The target is a Streptomyces TetR transcriptional regulator with a Proteobacteria-type C-terminal domain.

Target sequence: MVHDSASQVADAFIATVQEQVTGADPQADLLALGHAFVGQRTQFPEHFAMMQQIMAEVQHFPASVIDTWQQAGPLRVQHEVARRLEQLTEAGLLHIEDPALGTLHFIALVSSEISVRPYGSPPLSPARMRDCVTRAVDTFLHGYGTARGTK

Starting minibinder: PSREEQIAEARAFEERQRQKYLREKAELARALPRAGGAGRERVLKLQRRAALRFSIIASMVKRALERLQ

Folding the sequences together gives this model.
């Protein structure tokens, strides 16, 4: 059995989502997804710090090595987000014509205020991270929520 | 590149990363007795990070070799 931290991170994310996402309340579900997604770096701080260092050198890695790794970890997380967004869409609570693109939009929105910050900025407090996720979810619902899902 | 070339490339890459890790490990082991207070904790943290980095890379290579073989 291959033990690696990327698989552990993906497993933890999926377990959190299975516990907290119901498919019946789009705002609550999107908040749970968003918090679980951005919370990975708090739960696994050494993993994400190390991945930042590794990714800075990724162009020097054999393609076969990087591609295989992505399938075992990060793409599993992305696929779980997509699955839950599709569940809400099938319930009539979201309208997403392109599921892959909607998933990328969700991930970009919840990550935006954490990732796109002035050079040298200090880490965000937990309270400010929660506010960032709340704003991202509100924006996502304005674009992808149905009348029923936003009530 | 051919399957055999991809295998050789992945193995050579792992060996370069192993040697990089072993050099860093030796440097940190020499630094540890000289460190005190916050410096000691910093060296211990760097030791964990070096081991984690190579562990992740070795796992990446192992998974790639399993797919290629």
């Amino acid at each position: 059995m291959v033990h690696d931290s990327a698989s552990q991170v993906a497993d933890a994310f999926i377990a959190t989502v299975q516990e907290q996402v119901t498919g019946a309340d789009p705002q609550a579900d999107l908040l749970a997804l968003g918090h679980a997604f951005v919370g990975q770096r708090t739960q696994f701080p050494e993993h994400f710090a190390m991945m930042q260092q590794i990714m800075a050198e990724v162009q020097h890695f054999p393609a076969s090595v990087i591609d295989t790794w992505q399938q075992a970890g990060p793409l599993r997380v992305q696929h779980e987000v997509a699955r839950r967004l599709e569940q809400l869409t099938e319930a009539g609570l979201l309208h997403i014509e392109d599921p892959a693109l909607g998933t990328l939009h969700f991930i970009a929105l919840v990550s935006s205020e954490i990732s796109v910050r002035p050079y040298g900025s200090p880490p965000l407090s937990p309270a400010r991270m929660r506010d960032c996720v709340t704003r991202a979810v509100d924006t996502f619902l304005h674009g992808y929520g149905t009348a029923r899902g936003t009530k | 590149p051919s399957r055999e070339e991809q295998i050789a490339e992945a193995r050579a890459f792992e060996e370069r990363q192993r040697q990089k890790y072993l050099r860093e490990k030796a440097e940190l082991a020499r630094a540890l007795p000289r460190a005190g207070g916050a410096g000691r904790e910093r060296v211990l943290k760097l030791q964990r990070r070096a081991a984690l980095r190579f562990s992740i890379i070795a796992s990446m290579v192992k998974r790639a070799l399993e797919r290629l073989q």

All structures and effects on binding below are a prediction model's best guesses, not measurements.

The first design made the swap I57T in the binder's second helix, where Ile57 rested against the target's Phe61. Following I57T, predicted binding was essentially unaltered. Thr57 only grazed the target's Ile54 and Phe61, which suggests that the isoleucine's packing had contributed little. The starting design remained the incumbent, the best so far and the base for the next swap.

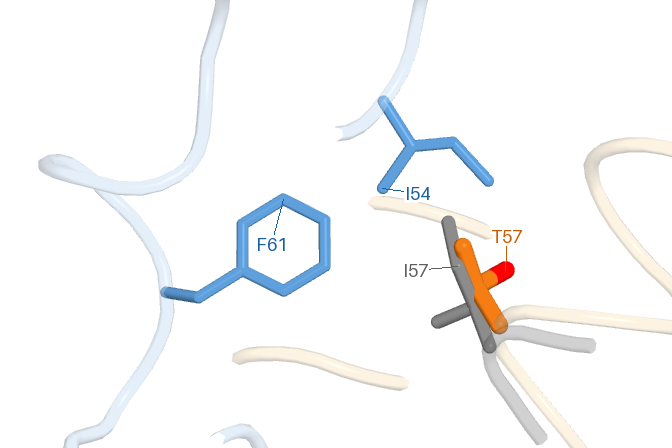
The I57T swap beside the target's Ile54 and Phe61, with the old side chain gray, the new one orange and target residues blue. These views use one predicted model apiece and draw its polar contacts as dashes; the text counts only contacts that most of the models share.

R63N replaced a second-helix arginine that formed a salt bridge with the target's Asp4 and lay against Thr68 and Ala72. When it was introduced, the modelled complex was tighter. Asn63 hydrogen-bonded to Asp4, and the binder's Arg67 settled against Thr68, although its Arg48 lost a salt bridge to the target's Glu46. A compact polar residue may have satisfied Asp4 without the cost of pinning down a long, flexible chain. This design became the incumbent.

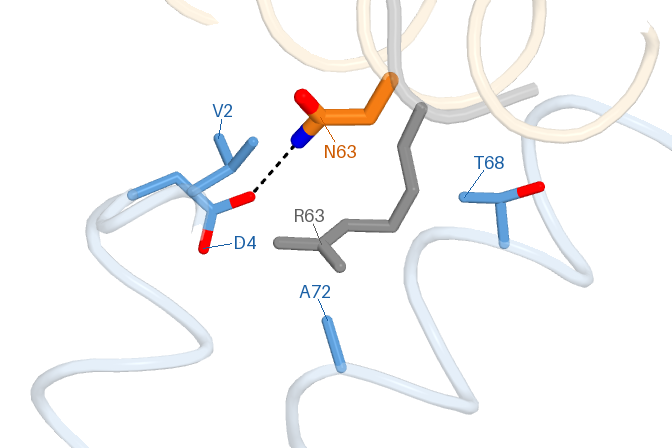
R63N with the target's Val2, Asp4, Thr68 and Ala72.

In the first helix, F13I changed a phenylalanine that sat against the target's Phe61 and Pro62. It left the binder's predicted hold looser than the incumbent's. Ile13 still reached both residues, but a branched side chain probably matched their rings less well than a flat aromatic one. A salt bridge from the binder's Lys20 to the target's Glu57 also disappeared. Phe13 stayed.

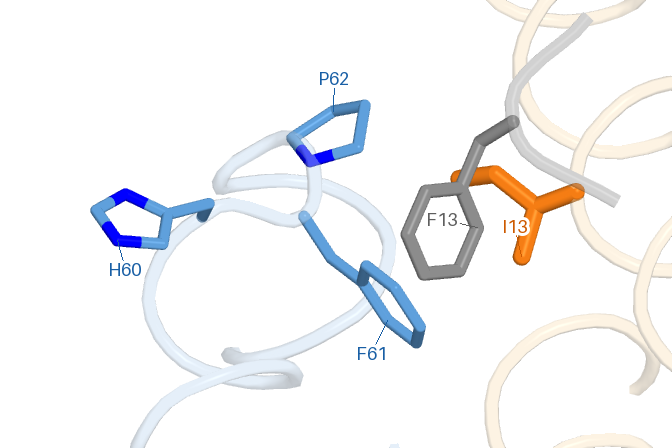
F13I next to the target's His60, Phe61 and Pro62.

Next came R67M, near the end of the second helix, where Arg67 both hydrogen-bonded to and leaned on the target's Thr68. The computed verdict was an improved binder. Met67 lay against the target's Leu75, and the pose shifted: the binder's Tyr21, Arg49 and Leu52 gained contacts with the target's Val2, Gln53 and Glu46, respectively, while Asn63 lost its bond to Asp4. Pairing methionine with leucine plausibly buried more nonpolar surface, though the repositioning may have mattered as much. R67M joined R63N in the incumbent.

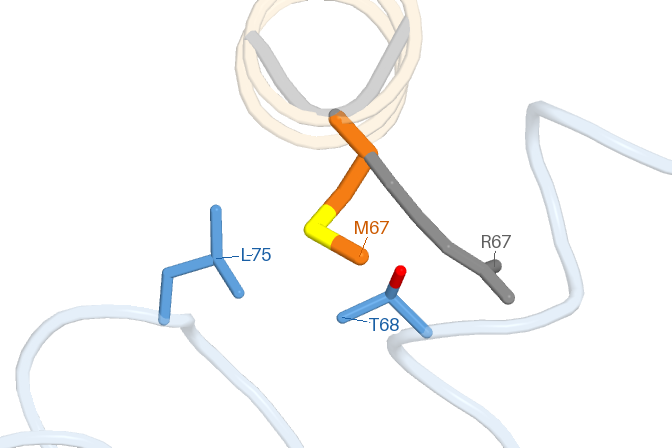
R67M with the target's Thr68 and Leu75, the old binder laid onto the new pose.

R49Q altered the second-helix arginine that now touched the target's Met50 and hydrogen-bonded to Gln53. Following the swap, expected binding was about the same. Gln49 kept the Met50 contact without the hydrogen bond, so neither that bond nor the positive charge seemed important. The incumbent stood.

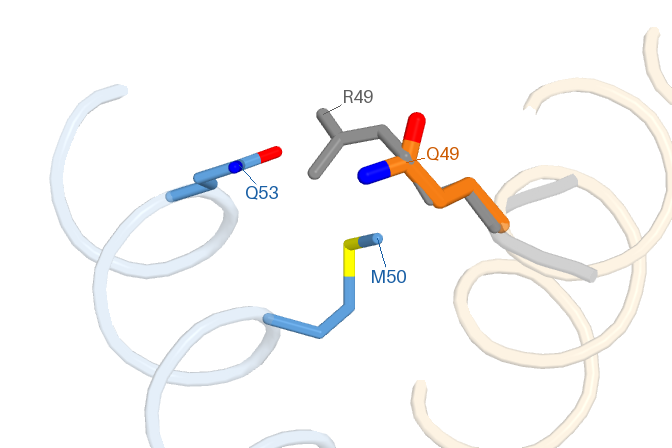
R49Q beside the target's Met50 and Gln53.

One design combined K20R and I56M. Lys20, in the first helix, had no consistent partner at this point, while Ile56, in the second, nestled among the target's His47, Met50, Met51 and Ile54. With both swaps introduced, the predicted complex was tighter. Arg20 formed a salt bridge with the target's Glu57, and Met56 exchanged Ile54 for His3 while keeping the other neighbours. Arginine's reach and methionine's flexibility could each have helped, but neither was tested alone. Both were carried forward.

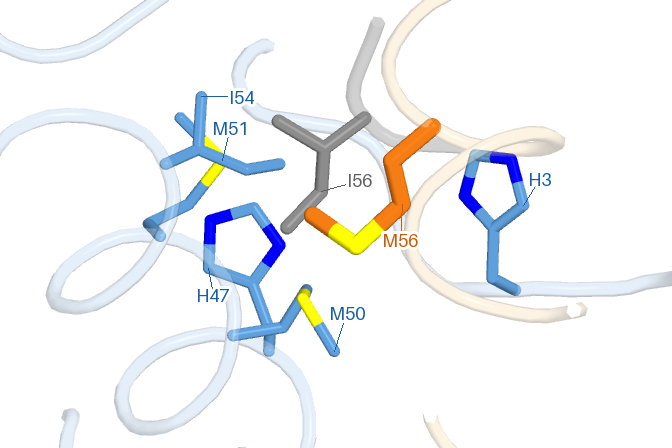
I56M among the target's His3, His47, Met50, Met51 and Ile54.

R53T and L68N came together in the second helix. Arg53 stretched across the target's Met50 and Ile54 and formed a salt bridge with Glu57, whereas Leu68 merely brushed Ser64. The pair left the modelled hold far looser than the incumbent's. Thr53 made only a glancing contact with the target's Gln53, and Asn68 found no lasting partner. Losing the arginine's packing and charge was the likelier cause, though the two effects could not be separated. Neither swap was kept.

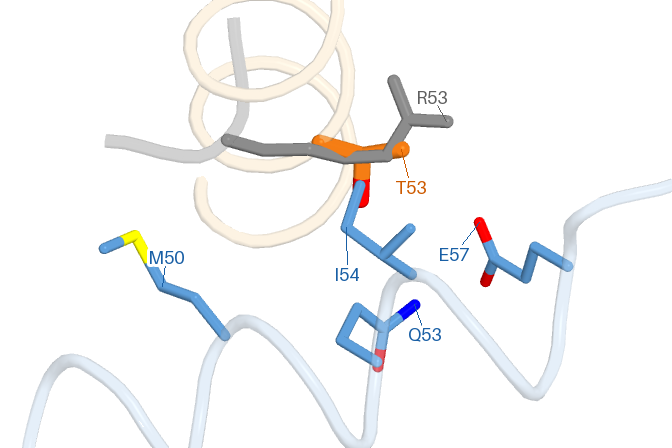
R53T with the target's Met50, Gln53, Ile54 and Glu57.

F13V returned to the binder's phenylalanine facing the target's Phe61 and Pro62. The prediction was an impaired binder. Val13 touched both residues, but the binder's Met60 and Val61 came away from the target's Val65. Like isoleucine, valine presumably offered too little flat surface to stand in for the ring, and the incumbent was unchanged.

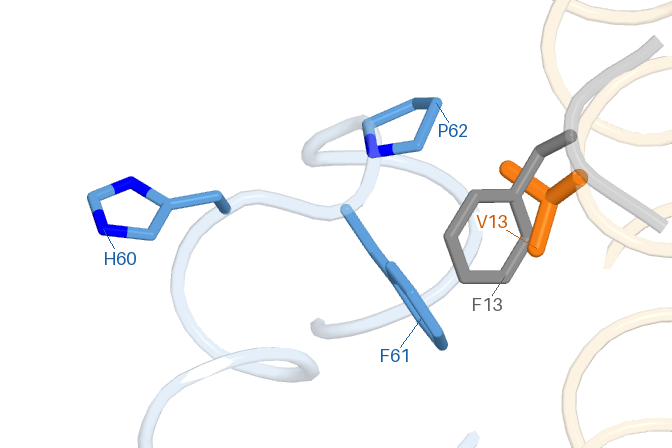
F13V facing the target's His60, Phe61 and Pro62.

Another design paired R53Y with M60V. Arg53 engaged the target's Met50, Ile54 and Glu57, and Met60, two turns along the same helix, sat among Phe61, Val65 and Trp69. Following these swaps, predicted binding was greatly reduced. Tyr53 lay against the target's Gln53 and Ile54 and offered Glu57 a hydrogen bond in place of the salt bridge. Val60 touched Val65, Thr68 and Trp69 but no longer reached Phe61. The lost charge, the shorter hydrophobic side chain or both could have been responsible, and the pair was dropped.

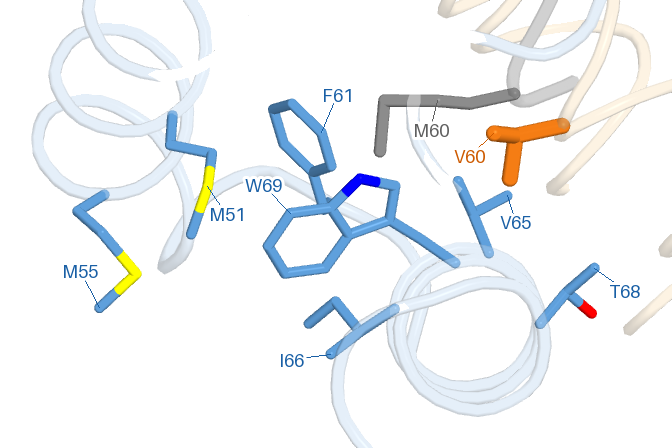
M60V amid target residues including Met51, Phe61, Val65, Thr68 and Trp69.

A10Q and L52E changed one position in each helix. Ala10 skimmed the target's Pro62 and Val65, and Leu52 pressed against His3, Glu46 and Met50. When both were introduced, the computed complex was much weaker. Gln10 made fuller contact with Val65, but Glu52 retained only His3. A carboxylate near the target's acidic Glu46 and oily Met50 was probably a poor match, although a cost from the larger residue at position 10 could not be excluded. The incumbent stayed.

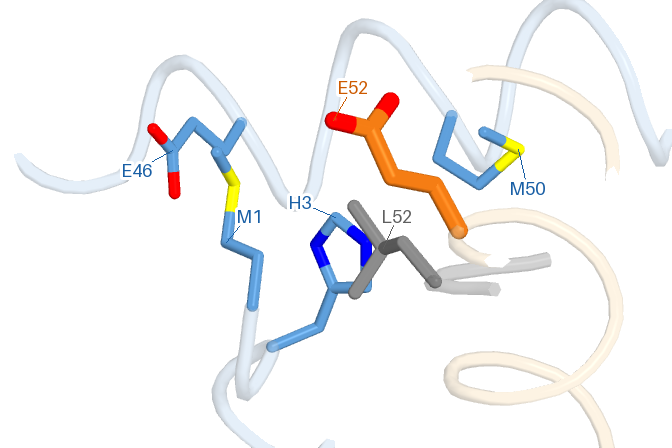
L52E with the target's Met1, His3, Glu46 and Met50.

A64V enlarged a second-helix alanine that rested on the target's Val65. It left the predicted hold about as it was. Val64 reached the target's Thr68 and Trp69 as well as Val65, but the pose shifted, and the binder's Leu52, Arg53 and Met60 each gave up some packing. Gains in one place may have been offset by losses in another, and the swap was not adopted.

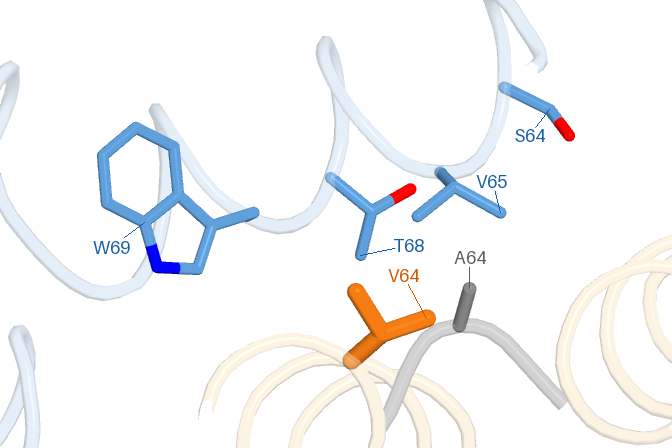
A64V near the target's Ser64, Val65, Thr68 and Trp69.

F13Y added a hydroxyl to the binder's ring beside the target's Phe61 and Pro62. The modelled verdict was a severely impaired binder. Tyr13 kept both contacts and added the target's His60, while the binder's Ile57 parted from Phe61. Those changes hardly explain so large a drop, though the hydroxyl may have been awkward to accommodate in a snug, mostly nonpolar spot. Phe13 was retained.

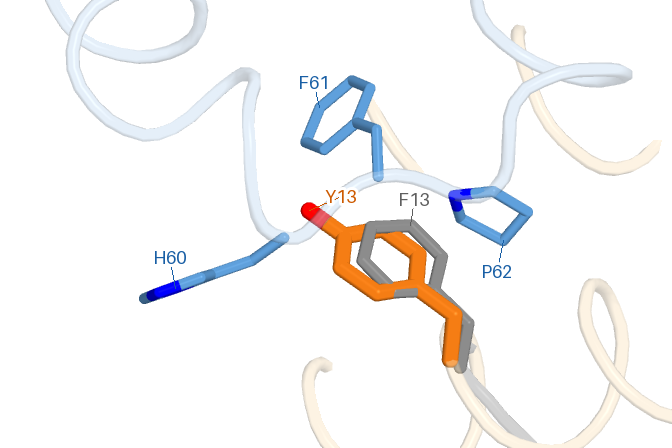
F13Y against the target's His60, Phe61 and Pro62.

Near the start of the first helix, Q6M replaced a glutamine that only just reached the target's Ser64. Following Q6M, computed binding was reduced. Met6 made the same faint contact, so the interface offered no clear explanation. The incumbent kept its glutamine.

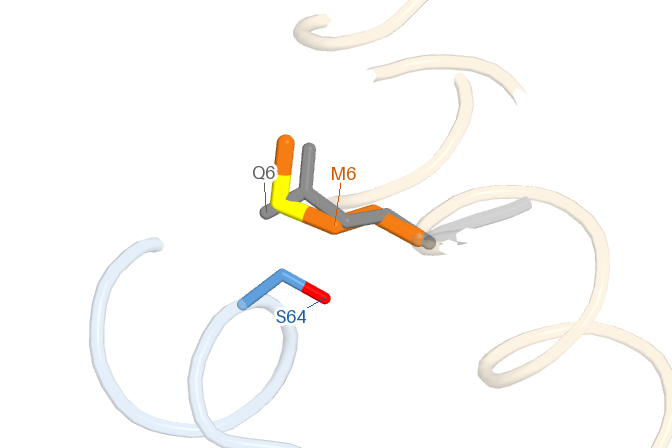
Q6M beside the target's Ser64.

R49S shortened the binder's Arg49, which by now had only light contact with the target's Met50 and Gln53. With serine introduced, the predicted complex was much the same. Ser49 just grazed Met50, fitting the idea that this position lay at the margin of the interface. The swap was not carried forward.

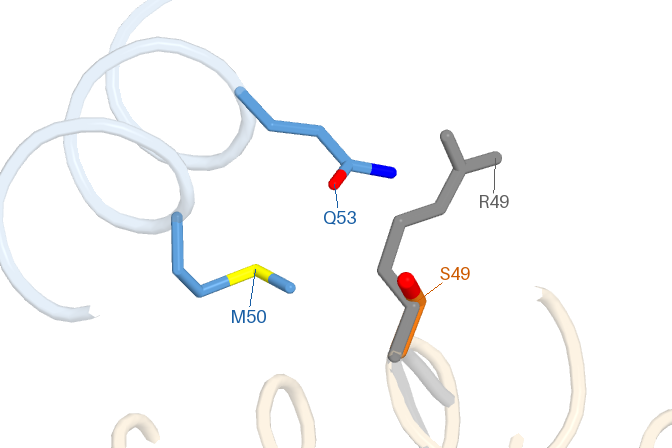
R49S with the target's Met50 and Gln53.

R49K and L68M were tried together, replacing the same arginine near the target's Met50 and Gln53 and the leucine that brushed Ser64. They left the expected hold roughly level with the incumbent's. Lys49 settled against Met50 and Met68 against Ser64, and the binder's Arg48 regained its salt bridge to the target's Glu46. These extra contacts may have been too peripheral to count for much, and the incumbent remained.

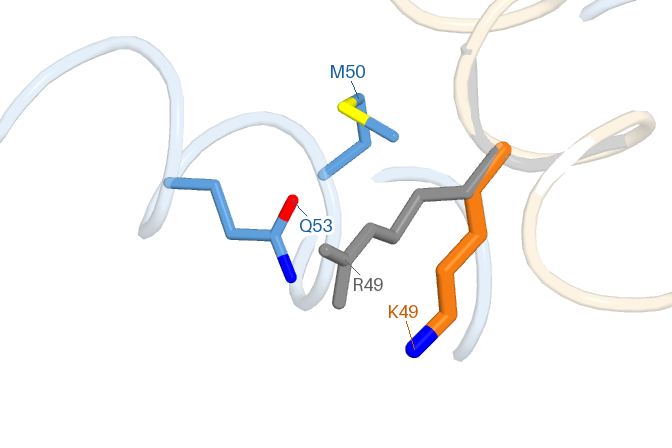
R49K alongside the target's Met50 and Gln53.

S59T and M60F changed neighbours in the second helix. Ser59 lightly touched the target's His3, and Met60 lay against Phe61, Val65 and Trp69. The predicted verdict was a much poorer binder. Thr59 skimmed the target's Asp4, while Phe60 kept the methionine's partners and added Met51 and Ile54. The binder's Val61, however, lost Val65. A rigid ring may have crowded the site, or the branched threonine may have suited the helix poorly. Neither swap was kept.

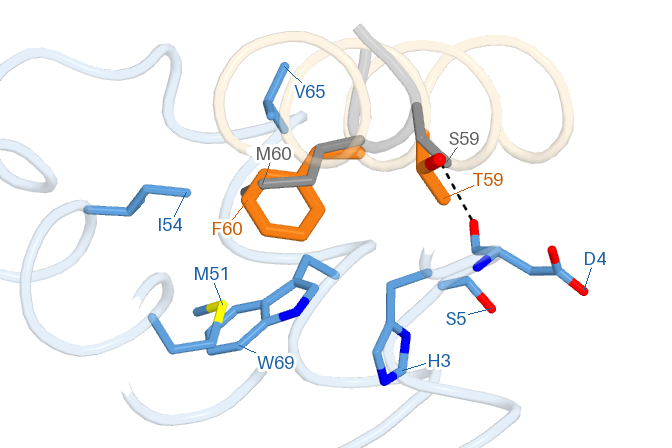
M60F and S59T with target residues including His3, Asp4, Met51, Ile54, Val65 and Trp69.

The best design overall carried R63N, R67M, K20R and I56M. It was predicted to bind far better than the start, with a confidently modelled interface.

Final sequence: PSREEQIAEARAFEERQRQRYLREKAELARALPRAGGAGRERVLKLQRRAALRFSMIASMVKNALEMLQ

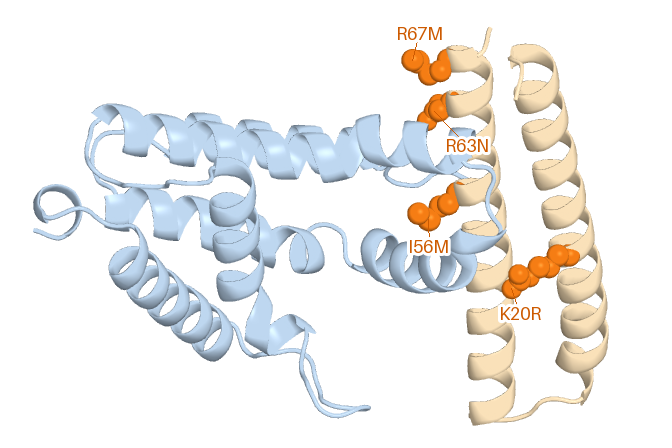
The whole final complex, with the target pale blue, the binder pale orange and the side chains that differ from the start as orange spheres.

Against this target, the predictions favored a largely nonpolar helical face covering the target's Met50, Met51, Phe61, Val65 and Trp69. On the binder, that meant leucine at 52, flexible methionines at 56 and 60, and small hydrophobic residues at 61 and 64. The clearest preference was for phenylalanine at 13, against the target's Phe61 and Pro62. Arginines at 20 and 53 supplied salt bridges to the target's Glu57, and the binder's Ser55 hydrogen-bonded to the target's Met1 and His3. Arg20 and Met56 earned their place only as a pair. Asparagine at 63 and methionine at 67 were each favored over arginine, though neither held a steady contact in the final model.

The predictions argued against isoleucine, valine and especially tyrosine at binder position 13, and against methionine at 6. Designs that removed Arg53, put an acid at 52, or placed valine or phenylalanine at 60 fared very badly, though each carried a second swap. Position 49 tolerated several polar residues, 57 accepted threonine and 64 accepted valine. Adding contacts was no guarantee of better predicted binding: the models appeared to favor side chains that fitted the hydrophobic patch closely, with positive charge beside the target's Glu57.